Engineer: Start with the surface being covered. The target is the molybdopterin synthase sulfur carrier subunit from a Verrucomicrobiota bacterium, and the antibody sits on a patch where greasy strand residues meet loops carrying both acidic and basic side chains.
Target sequence: MTVRAEFYSRLKEIVGASTLEIALPDKATVSDLIQQLLSEYPKLRDFQNSMLFGIGVEFVEKKHTLRDGNVIAIMPPVQGG
Starting heavy and light variable domains: VH: EVQLQQSGPELVQPGASVKISCKTSGYDFIYISIHWVKQSHGKSLEWIGGIIDLLDITSYKQSFKDKATLTVDKSSSTAYMELNSLTSEDSAVYYCATRRFRYWGQGTLVTVSA VL: DILLTQSPAILSVSPGERVSFSCRASQSVPGNLHWFQQRINGSPRLLIEYEDQLKSGIPSRFSGSGSGTDFTLTINSVESEDIADYYCQQRQEEPFTFGSGTKLEIK

Modelled complex:
């Protein structure tokens, strides 16, 4: 299946793009997507435990099962100070 | 701790509109996804829609697209749902909830008079 | 839309008994099935997220299990404070949907 990752804020600079099309096995999870991205963009490891993931109007956890054509917003945490 | 405080009960006439507020506290509002849920008397829960203000995303269940309007006021950390053209079928308790439905408001009873 | 069917509508058990709540999805929602408790005059309360992830502060007598379409909430030893309605919810796709609920009564 194919999903579209949309990167926000600092994550765009790390990846070098605002969006990527990612091929994944059927029934892959958000966790599987992140592991694939970490293998290609190791600097994302600084955010791997703090990134937020949005699909539609909801934030999803890493266990969320993806489907073909999903658009995943990938965001860094918002931190004050 | 996270709290969602909803506006009080509404008794309204058919054809009127009502605007329910949901004030959040104890949580970073920027990353809160706010959902709205309808519960008719003694019945199951029905998702109306949700809003993520930071991402400028609002989504509605199709049956509510012409009934409900969801908005957010960041300065007061308050989400709103406006219901228009009310009928007796809109009489229900309405809840707001945070992302992943982790925290819920106390509910707002809307009664549309016959 | 994904329909969630809960059965039975009412469960009536004695204190200390094990009870199971059934939720069946009309389409596969692999692991994306969540459970809520609603006591009389109360708001819904999230018990279990993602099929089997017990939320902080929820007693360990609650557990969840399932497949892509058939899900179970279990209370290992029912206590009087567990008198409530129980709902399943899917968030695999919009619109998010809830089951019709199962009322738990204590004899």
């Amino acid at each position: 299946m194919t999903v579209r990752a949309e990167f926000y804020s600092r994550l765009k600079e790390i990846v070098g793009a605002s969006t990527l099309e990612i091929a994944l096995p059927d029934k892959a999870t958000v966790s599987d997507l992140i592991q694939q991205l970490l293998s290609e963009y190791p600097k994302l490891r600084d955010f791997q435990n703090s990134m937020l993931f949005g699909i539609g109007v909801e934030f999803v956890e890493k266990k969320h099962t993806l489907r073909d054509g999903n658009v995943i917003a990938i965001m860094p945490p918002v931190q004050g100070g | 701790e996270v709290q969602l405080q909803q506006s009080g009960p509404e008794l309204v006439q058919p054809g009127a509109s009502v605007k329910i507020s949901c004030k959040t506290s104890g949580y970073d509002f920027i990353y809160i996804s706010i959902h709205w849920v309808k519960q008719s008397h003694g019945k199951s829960l029905e998702w109306i829609g949700g809003i993520i203000d930071l991402l400028d995303i609002t989504s509605y269940k199709q049956s509510f697209k012409d009934k409900a309007t969801l908005t957010v006021d960041k300065s007061s950390s308050t989400a709103y749902m406006e219901l228009n053209s009310l009928t007796s079928e809109d009489s229900a308790v309405y809840y707001c909830a945070t992302r992943r439905f982790r925290y819920w408001g106390q509910g707002t009873l809307v009664t549309v008079s016959a | 839309d994904i329909l969630l069917t809960q059965s039975p509508a009412i469960l009536s058990v004695s204190p200390g008994e094990r009870v199971s709540f059934s939720c069946r999805a009309s389409q596969s929602v692999p692991g994306n099935l969540h459970w809520f408790q609603q006591r009389i005059n109360g708001s819904p309360r999230l018990l279990i997220e993602y099929e089997d992830q017990l939320k902080s502060g929820i007693p360990s007598r609650f557990s969840g299990s399932g497949s892509g379409t058939d899900f179970t909430l279990t209370i290992n030893s029912v206590e009087s404070e567990d008198i409530a309605d129980y709902y399943c919810q899917q968030r695999q796709e919009e619109p998010f949907t809830f089951g019709s609920g199962t009322k738990l009564e204590i004899k």

Analyst: Numbering runs sequentially along each chain. The heavy chain covers the target's greasy strand residues, such as Leu52 and Met75, and the loop from Val57 to Glu61. The light chain mostly covers the loop from Lys63 to Arg67. Nothing here is measured: the structures are modelled, and each change's effect is inferred from how a structure prediction model rates the interface.

Engineer: The first candidate is heavy Ile52Met, in CDR-H2. The old isoleucine packs against the target's Val57, Glu58 and Phe59. In which direction does the change push predicted binding?

Analyst: Upward, so it joins the template. Met52 keeps the same three neighbours, while heavy Leu54 newly reaches the target's Phe59, Met75 and Val78. Methionine's flexible, unbranched chain may suit this greasy spot, though heavy Tyr31 and Ser33 lose some contacts.

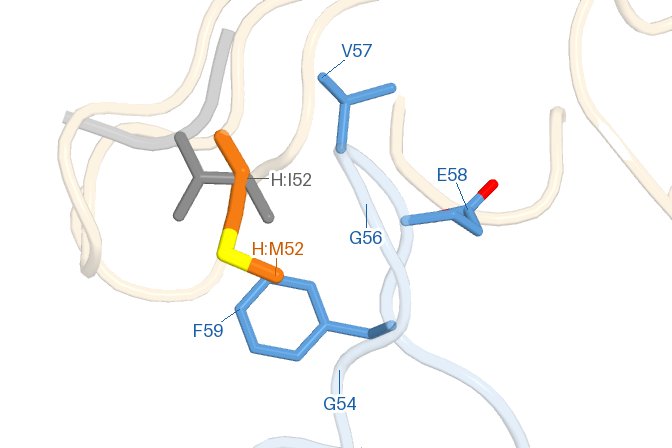
Heavy Ile52Met with the target's Gly54, Gly56, Val57, Glu58 and Phe59; the old side chain is gray, the new one orange and the target's residues blue. Only one of the repeated predictions is pictured each time, with dashes for its possible hydrogen bonds; the text goes by what most predictions agree on, which may be fewer bonds.

Engineer: Next, heavy Ser33Glu with heavy Leu54Gln. Ser33 hydrogen-bonds to the backbone of the target's Val57, and Leu54 packs on Phe59, Met75 and Val78. Good idea or bad idea for binding?

Analyst: Bad idea; predicted binding drops a long way, and the template stays. The modelled binder shifts, and neither new side chain keeps a steady contact. Putting a charge and a polar amide where the target is largely greasy is a likely cause, but the pair can't be separated.

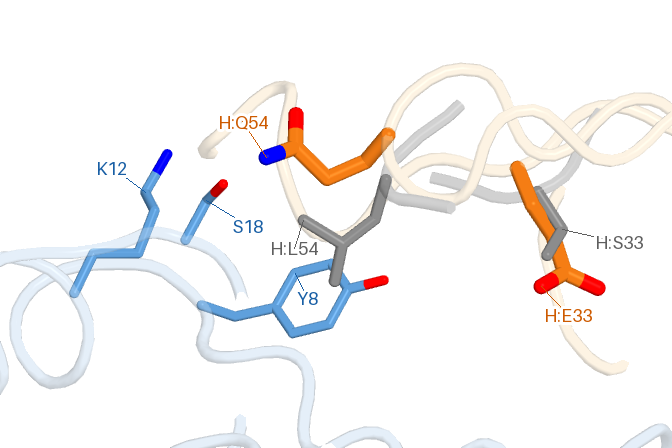
Heavy Ser33Glu and Leu54Gln, with the old binder laid onto the new pose, near the target's Tyr8, Lys12 and Ser18.

Engineer: Now heavy Ile57Arg, in CDR-H2, with light Gln53Glu, in CDR-L2. Ile57 packs on the target's Gly56 and Val57; Gln53 packs on its Lys63. How is the predicted favourability of binding affected?

Analyst: It goes up, and both changes enter the template. Arg57 forms a salt bridge with the target's Glu6 and hydrogen-bonds to the backbone of Gly56. Glu53 forms a salt bridge with Lys63. Each change places opposite charges together, which probably helps, but the gain belongs to the pair.

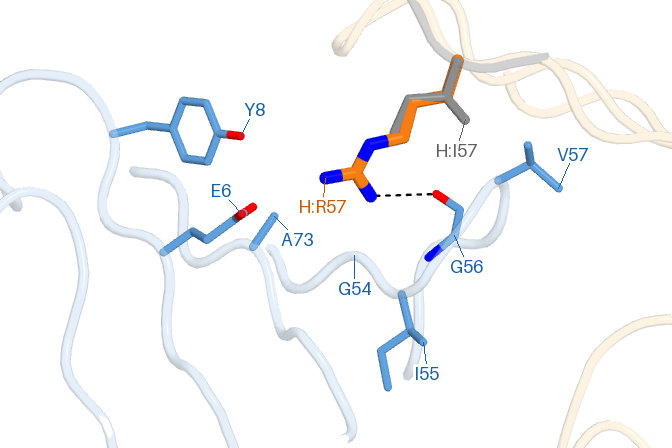
Heavy Ile57Arg with the target's Glu6, Tyr8, Gly54, Ile55, Gly56, Val57 and Ala73.

Engineer: Light Gln92Trp, in CDR-L3, is next. Gln92 hydrogen-bonds to the backbone of the target's Thr65 and packs on Arg67. Does the change weaken the predicted interaction?

Analyst: No, it is essentially unaffected, and the template stays. Trp92 packs on the target's Thr65, Leu66 and Arg67, and its backbone hydrogen-bonds to Arg67. Elsewhere, light Ser28 and Glu94 each lose a hydrogen bond to the target. The added aromatic surface may simply offset those losses.

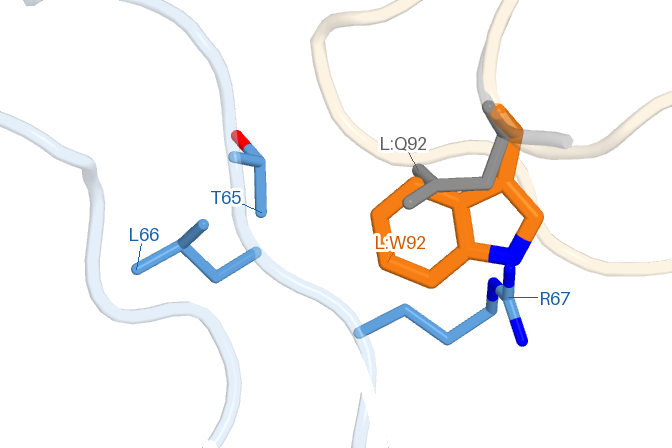
Light Gln92Trp with the target's Thr65, Leu66 and Arg67.

Engineer: Take heavy Tyr31Glu, in CDR-H1, where the tyrosine packs on the target's Leu52. What is the predicted consequence for target engagement?

Analyst: Probably no change, so the template stays. Glu31 packs on the target's Val78 instead. Swapping an aromatic ring for a charge at so little cost suggests that this position contributes little.

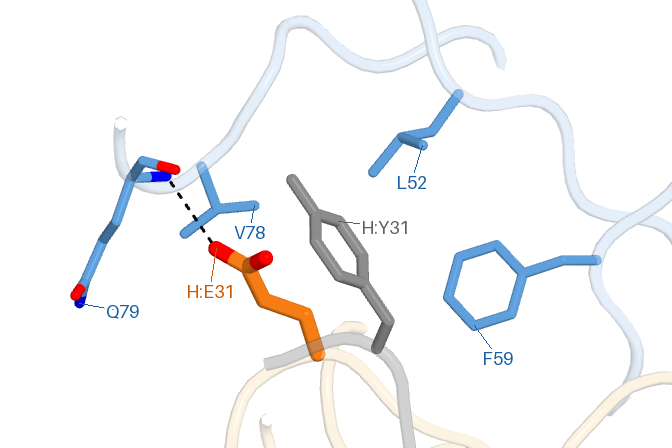
Heavy Tyr31Glu with the target's Leu52, Phe59, Val78 and Gln79.

Engineer: The next candidate pairs heavy Ser33Phe with light Glu94Tyr. Ser33 hydrogen-bonds to the backbone of the target's Val57 and packs on Phe59; Glu94 also hydrogen-bonds to Val57's backbone. Which way does predicted binding move?

Analyst: Downward, and the template stays. Tyr94 gains plenty: hydrogen bonds to the backbone of the target's Ile55, Val57 and Glu58, plus packing on Ile55, Gly56 and Val57. Phe33 keeps only Phe59. It has no polar group to replace serine's hydrogen bond, which may be part of the cost, and heavy Ile30, Tyr31 and Arg100 also lose packing.

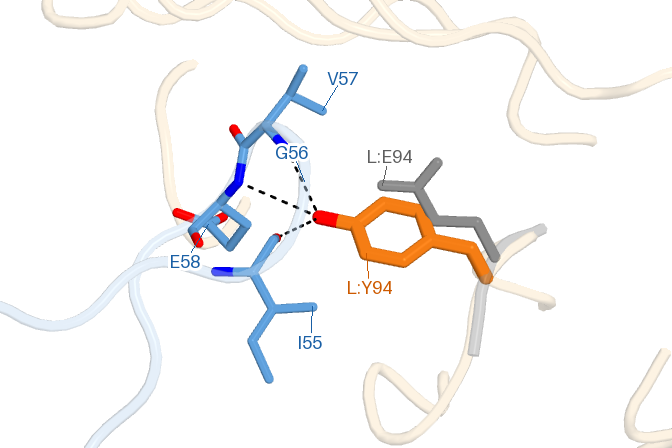
Light Glu94Tyr with the target's Ile55, Gly56, Val57 and Glu58.

Engineer: How about heavy Ile30Leu plus heavy Leu54Tyr? Ile30 packs on the target's Val78, and Leu54 on Phe59, Met75 and Val78. Good or bad for predicted binding?

Analyst: Neither, really; it holds steady, and the template stays. Leu30 only grazes Val78. Tyr54 gives up Phe59 but keeps Met75 and Val78 and hydrogen-bonds to the backbone of the target's Pro76. That new bond may make up for the lost packing.

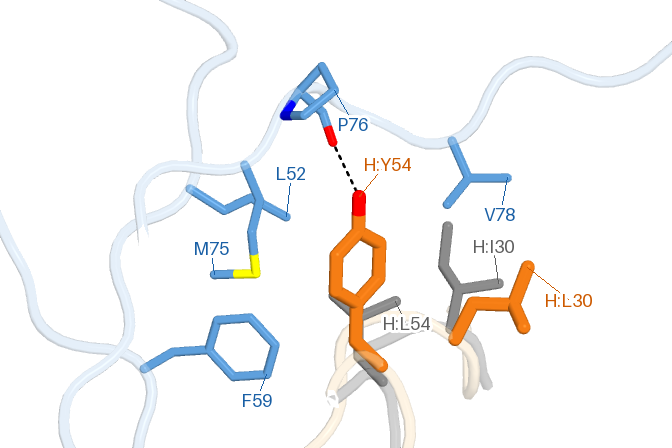
Heavy Ile30Leu and Leu54Tyr with the target's Leu52, Phe59, Met75, Pro76 and Val78.

Engineer: Then heavy Tyr31Ile with heavy Leu54Phe. Tyr31 packs on the target's Leu52; Leu54 has the same three neighbours as before. What happens to the predicted favourability of binding?

Analyst: It is unaffected, and the template stays. Ile31 has no steady contact, while Phe54 holds the target's Met75 and Val78 but not Phe59. Position 54 remains greasy, which probably matters more than its exact shape in this pairing.

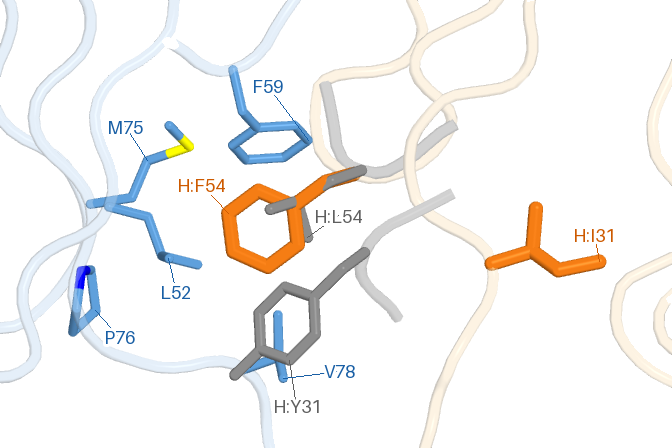
Heavy Tyr31Ile and Leu54Phe with the target's Leu52, Phe59, Met75, Pro76 and Val78.

Engineer: Four changes come together here: heavy Met52Ile, heavy Arg57Glu, light Asn32Tyr and light Arg91Met. Met52 packs on the target's Val57, Glu58 and Phe59. Arg57 bridges to Glu6 and bonds to Gly56's backbone. Asn32 packs on His64 and hydrogen-bonds to it and to Thr65's backbone. Arg91 only grazes Glu58 and His64. Does this weaken the predicted interaction?

Analyst: Yes, severely, and the template stays. Glu57 now sits near the target's Glu6, so like charges probably repel. Ile52 keeps only Val57, Tyr32 loses the bond to Thr65, and Met91 packs on Glu58. The blame can't be divided among the four.

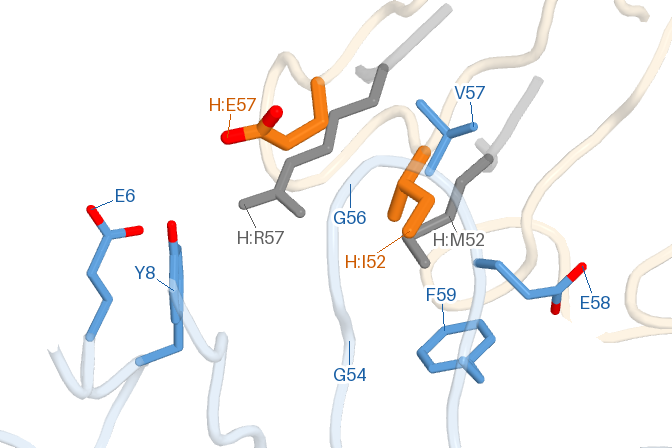
Heavy Met52Ile and Arg57Glu with the target's Glu6, Tyr8, Gly54, Gly56, Val57, Glu58 and Phe59.

Engineer: Heavy Met52Ile returns, now with light Tyr50Gln, in CDR-L2. Met52's contacts are as before. Tyr50 packs on the target's Glu61, Lys63 and His64 and hydrogen-bonds to Glu61's backbone. What is the predicted effect on engagement?

Analyst: Probably much weaker engagement, so the template stays. Gln50 packs only on Lys63, and Ile52 loses Glu58. Losing tyrosine's broad aromatic contact is a plausible cause, but the two changes are not separated.

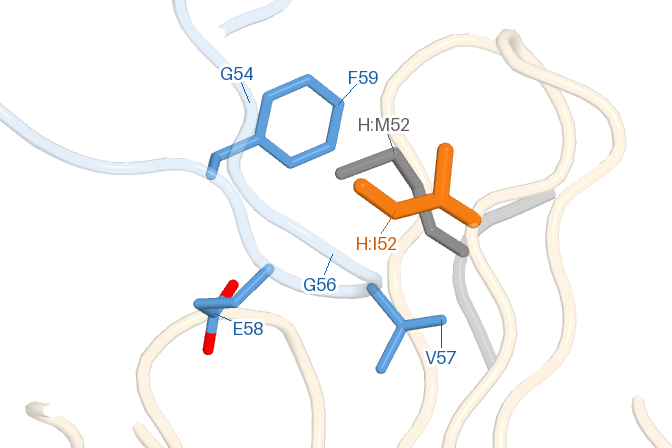
Heavy Met52Ile with the target's Gly54, Gly56, Val57, Glu58 and Phe59.

Engineer: Another four: heavy Tyr31Glu, heavy Arg100Gln, light Gly31Asn and light Gln92Asp. Tyr31 packs on the target's Leu52. Arg100, in CDR-H3, bridges to and packs on Glu61, with a backbone hydrogen bond to Glu58. Gly31 barely meets Thr65. Gln92 bonds to Thr65's backbone and packs on Arg67. In which direction does predicted binding go?

Analyst: Upward, and all four enter the template. Gln100 still bonds to and packs on Glu61, while heavy Arg102 picks up a salt bridge to it. Asn31 hydrogen-bonds to Thr65 and to the backbone of Lys63 and Thr65. Asp92 forms a salt bridge with Arg67. The better-matched polar and charged groups probably help, but no single change can claim the gain.

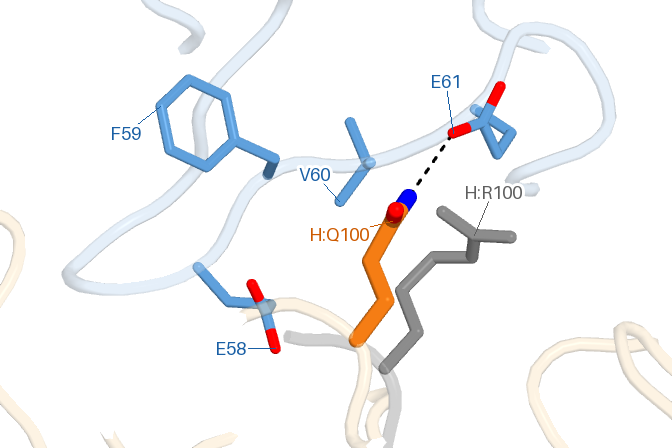
Heavy Arg100Gln with the target's Glu58, Phe59, Val60 and Glu61.

Engineer: On that template, consider heavy Tyr27Trp, heavy Leu54Phe, heavy Leu55Ile and light Tyr50Thr. Tyr27 has no steady contact. Leu54 packs on the target's Phe59, Met75 and Val78, Leu55 on Tyr8 and Met75, and Tyr50 on Glu61, Lys63 and His64, with its bond to Glu61's backbone. Good or bad idea?

Analyst: Bad idea; predicted affinity falls sharply, and the template stays. Trp27 still touches nothing steadily, and Ile55 keeps its neighbours. Phe54 holds Met75 and Pro76. Thr50 reaches only Lys63, so the smaller side chain's lost contacts may be costly, though this is a joint result.

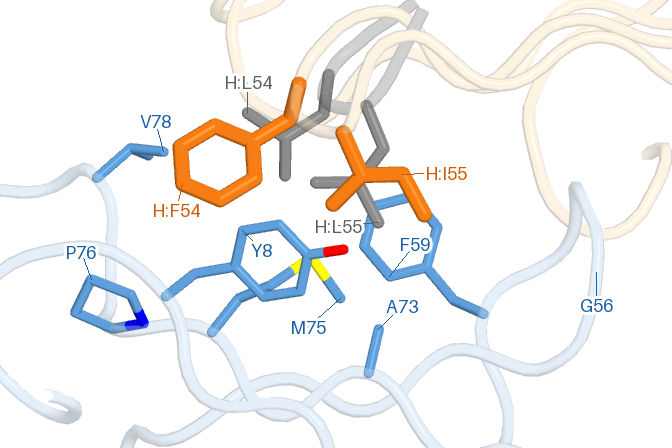
Heavy Leu54Phe and Leu55Ile with the target's Tyr8, Gly56, Phe59, Ala73, Met75, Pro76 and Val78.

Engineer: Now heavy Leu54Ile, heavy Leu55Trp, light Asp52Ser and light Glu94Arg. The two leucines have the contacts just described. Asp52 bridges to the target's Lys63, and Glu94 bonds to Val57's backbone. How does the predicted favourability change?

Analyst: It goes down, by a lot, and the template stays. Trp55 spreads over the target's Tyr8, Phe53, Gly54, Phe59, Ala73 and Met75, and Ile54 keeps Met75 and Val78. But Ser52 has no steady contact and Arg94 only skims Gly56. Losing the charge pair with Lys63 may outweigh the extra packing.

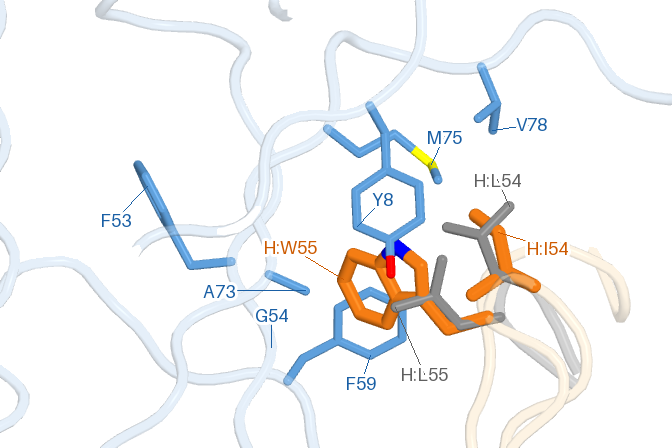
Heavy Leu54Ile and Leu55Trp with the target's Tyr8, Phe53, Gly54, Phe59, Ala73, Met75 and Val78.

Engineer: Next, heavy Gln100Asp, light Asn31Thr, light Asn32Trp and light Asp92Gly. Gln100 bonds to and packs on the target's Glu61, with its backbone bonded to Glu58. Asn31 bonds to Thr65 and to the backbone of Lys63 and Thr65. Asn32 engages His64 and Thr65's backbone, and Asp92 bridges to Arg67. Does this weaken the predicted interaction?

Analyst: Yes, heavily, and the template stays. Thr31 keeps its hydrogen bonds, and Trp32 packs on His64 and Arg67 while still bonding to Thr65's backbone. Asp100, however, sits near Glu58 and Glu61, and Gly92 has no charge for Arg67. Repulsion and the lost salt bridge are likely contributors.

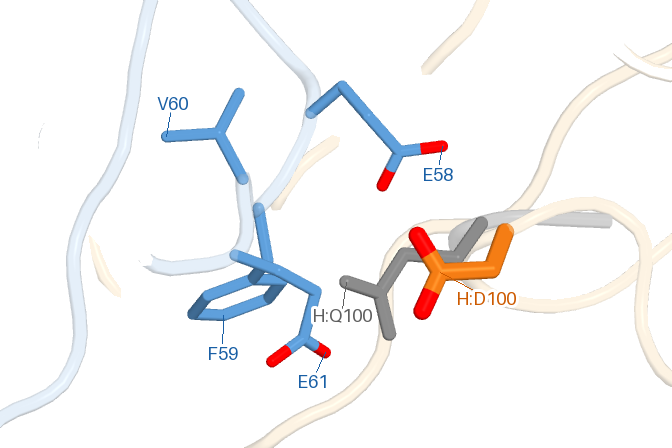
Heavy Gln100Asp with the target's Glu58, Phe59, Val60 and Glu61.

Engineer: This one is all heavy chain: Gly50Tyr, Met52Phe, Leu54Arg and Arg102Tyr. Gly50 barely meets the target's Val57. Met52 packs on Val57, Glu58 and Phe59, Leu54 on Phe59, Met75 and Val78, and Arg102 bridges to Glu61. What is the predicted consequence?

Analyst: Probably far weaker engagement, and the template stays. The model doesn't settle on a placement reliable enough to read new contacts from, so they can't explain the drop. An arginine among the target's greasy residues looks unfavourable, but that is only an inference.

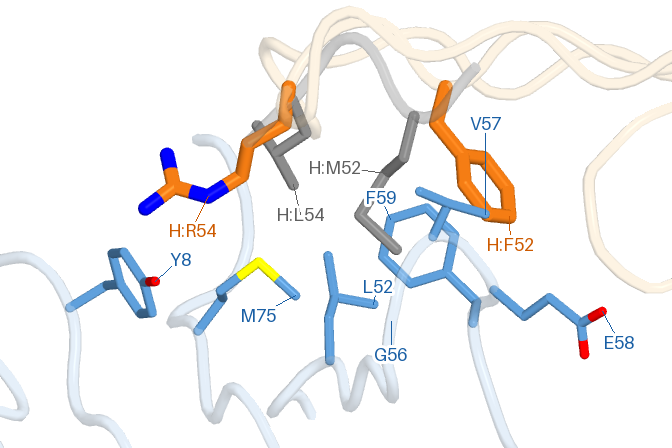
Heavy Met52Phe and Leu54Arg with the target's Tyr8, Leu52, Gly56, Val57, Glu58, Phe59 and Met75.

Engineer: A single change: light Glu94Asp. Glu94 hydrogen-bonds to the backbone of the target's Val57. Which way does predicted binding go?

Analyst: Nowhere; it stays put, as does the template. Asp94 has no steady contact, perhaps because its side chain is shorter. That one hydrogen bond seems to count for little in the prediction.

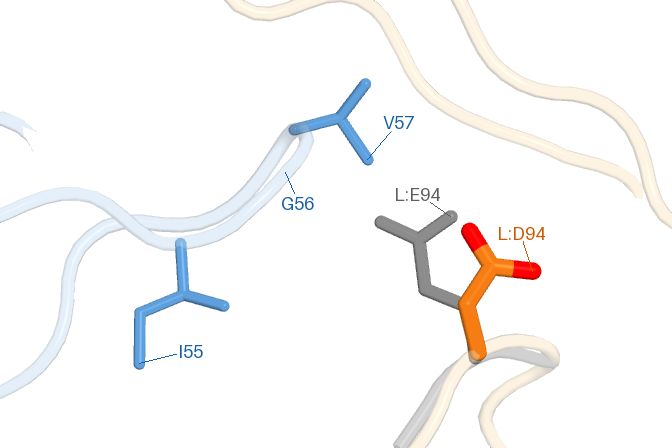
Light Glu94Asp with the target's Ile55, Gly56 and Val57.

Engineer: Heavy His35Tyr, in CDR-H1, also stands alone. His35 packs on the target's Glu58 and hydrogen-bonds to it. Good idea or bad?

Analyst: Bad idea; predicted binding drops, and the template stays. Tyr35 turns to Val57, packing on it and bonding to its backbone. Light Arg91 gains a salt bridge with Glu58, yet that doesn't rescue the candidate. Losing histidine's polar contact with the acidic Glu58 is the likely cost.

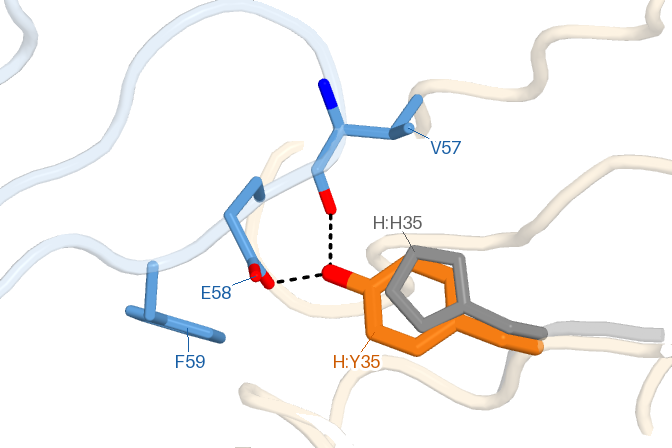
Heavy His35Tyr with the target's Val57, Glu58 and Phe59.

Engineer: And heavy Thr58Ile, in CDR-H2, where the threonine only brushes the target's Val57? How does it affect the predicted favourability of binding?

Analyst: It is unaffected, and the template stays. Ile58 also just brushes Val57. With so little contact either way, greasy or polar probably makes no difference here.

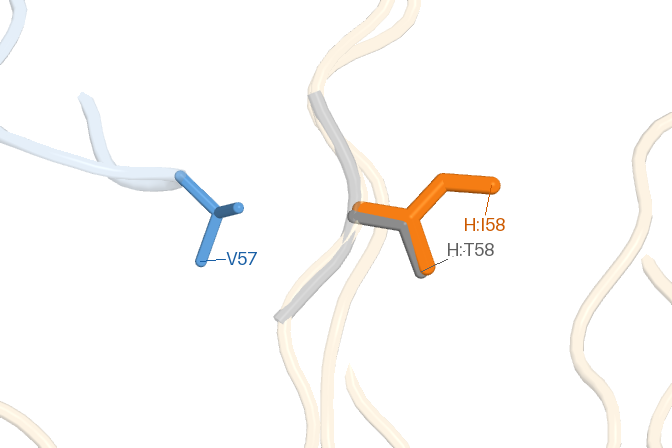
Heavy Thr58Ile with the target's Val57.

Engineer: So which design finishes best?

Analyst: The template with heavy Tyr31Glu, Ile52Met, Ile57Arg and Arg100Gln, and light Gly31Asn, Gln53Glu and Gln92Asp. It is predicted to be far better than the start; whether it really binds is unknown.
Final heavy and light variable domains: VH: EVQLQQSGPELVQPGASVKISCKTSGYDFIEISIHWVKQSHGKSLEWIGGIMDLLDRTSYKQSFKDKATLTVDKSSSTAYMELNSLTSEDSAVYYCATRQFRYWGQGTLVTVSA VL: DILLTQSPAILSVSPGERVSFSCRASQSVPNNLHWFQQRINGSPRLLIEYEDELKSGIPSRFSGSGSGTDFTLTINSVESEDIADYYCQQRDEEPFTFGSGTKLEIK

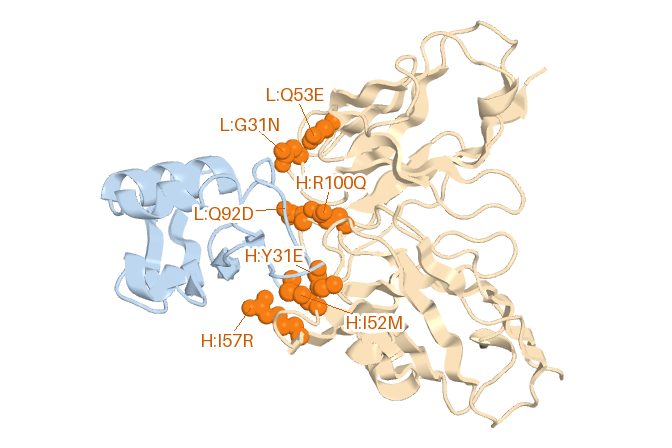
The whole final complex, with the target pale blue, the binder pale orange and the side chains that differ from the start as orange spheres.

Engineer: What does this target want from a binder?

Analyst: The predictions favor three things. First, greasy side chains in CDR-H2. Methionine at heavy 52 is the best supported, since it helps alone, and both candidates that revert it to isoleucine fall, though with other changes. Leucines at heavy 54 and 55 cover the target's Tyr8, Phe59, Met75 and Val78. Position 54 tolerates tyrosine or phenylalanine in some pairings, while glutamine and arginine there appear only in candidates that fail badly.

Second, matched charge. Arginine at heavy 57 faces Glu6 and arginine at heavy 102 faces Glu61; light Asp52 and Glu53 face Lys63, and light Asp92 faces Arg67. Avoid acids at heavy 57 and 100, close to the target's own acids. These lessons come from combined changes, so they are likely rather than proven.

Third, a few specific polar and aromatic contacts. Histidine at heavy 35 is worth keeping for Glu58, as its replacement by tyrosine is tested alone. Light Tyr50 and Asn32 also look worth keeping, though they are only ever changed in company. Heavy 31 and 58 are forgiving, and so is shortening light Glu94 to aspartate. More contact is not automatically better: the broad tryptophan at heavy 55 and the well-bonded tyrosine at light 94 both belong to candidates predicted to be weaker.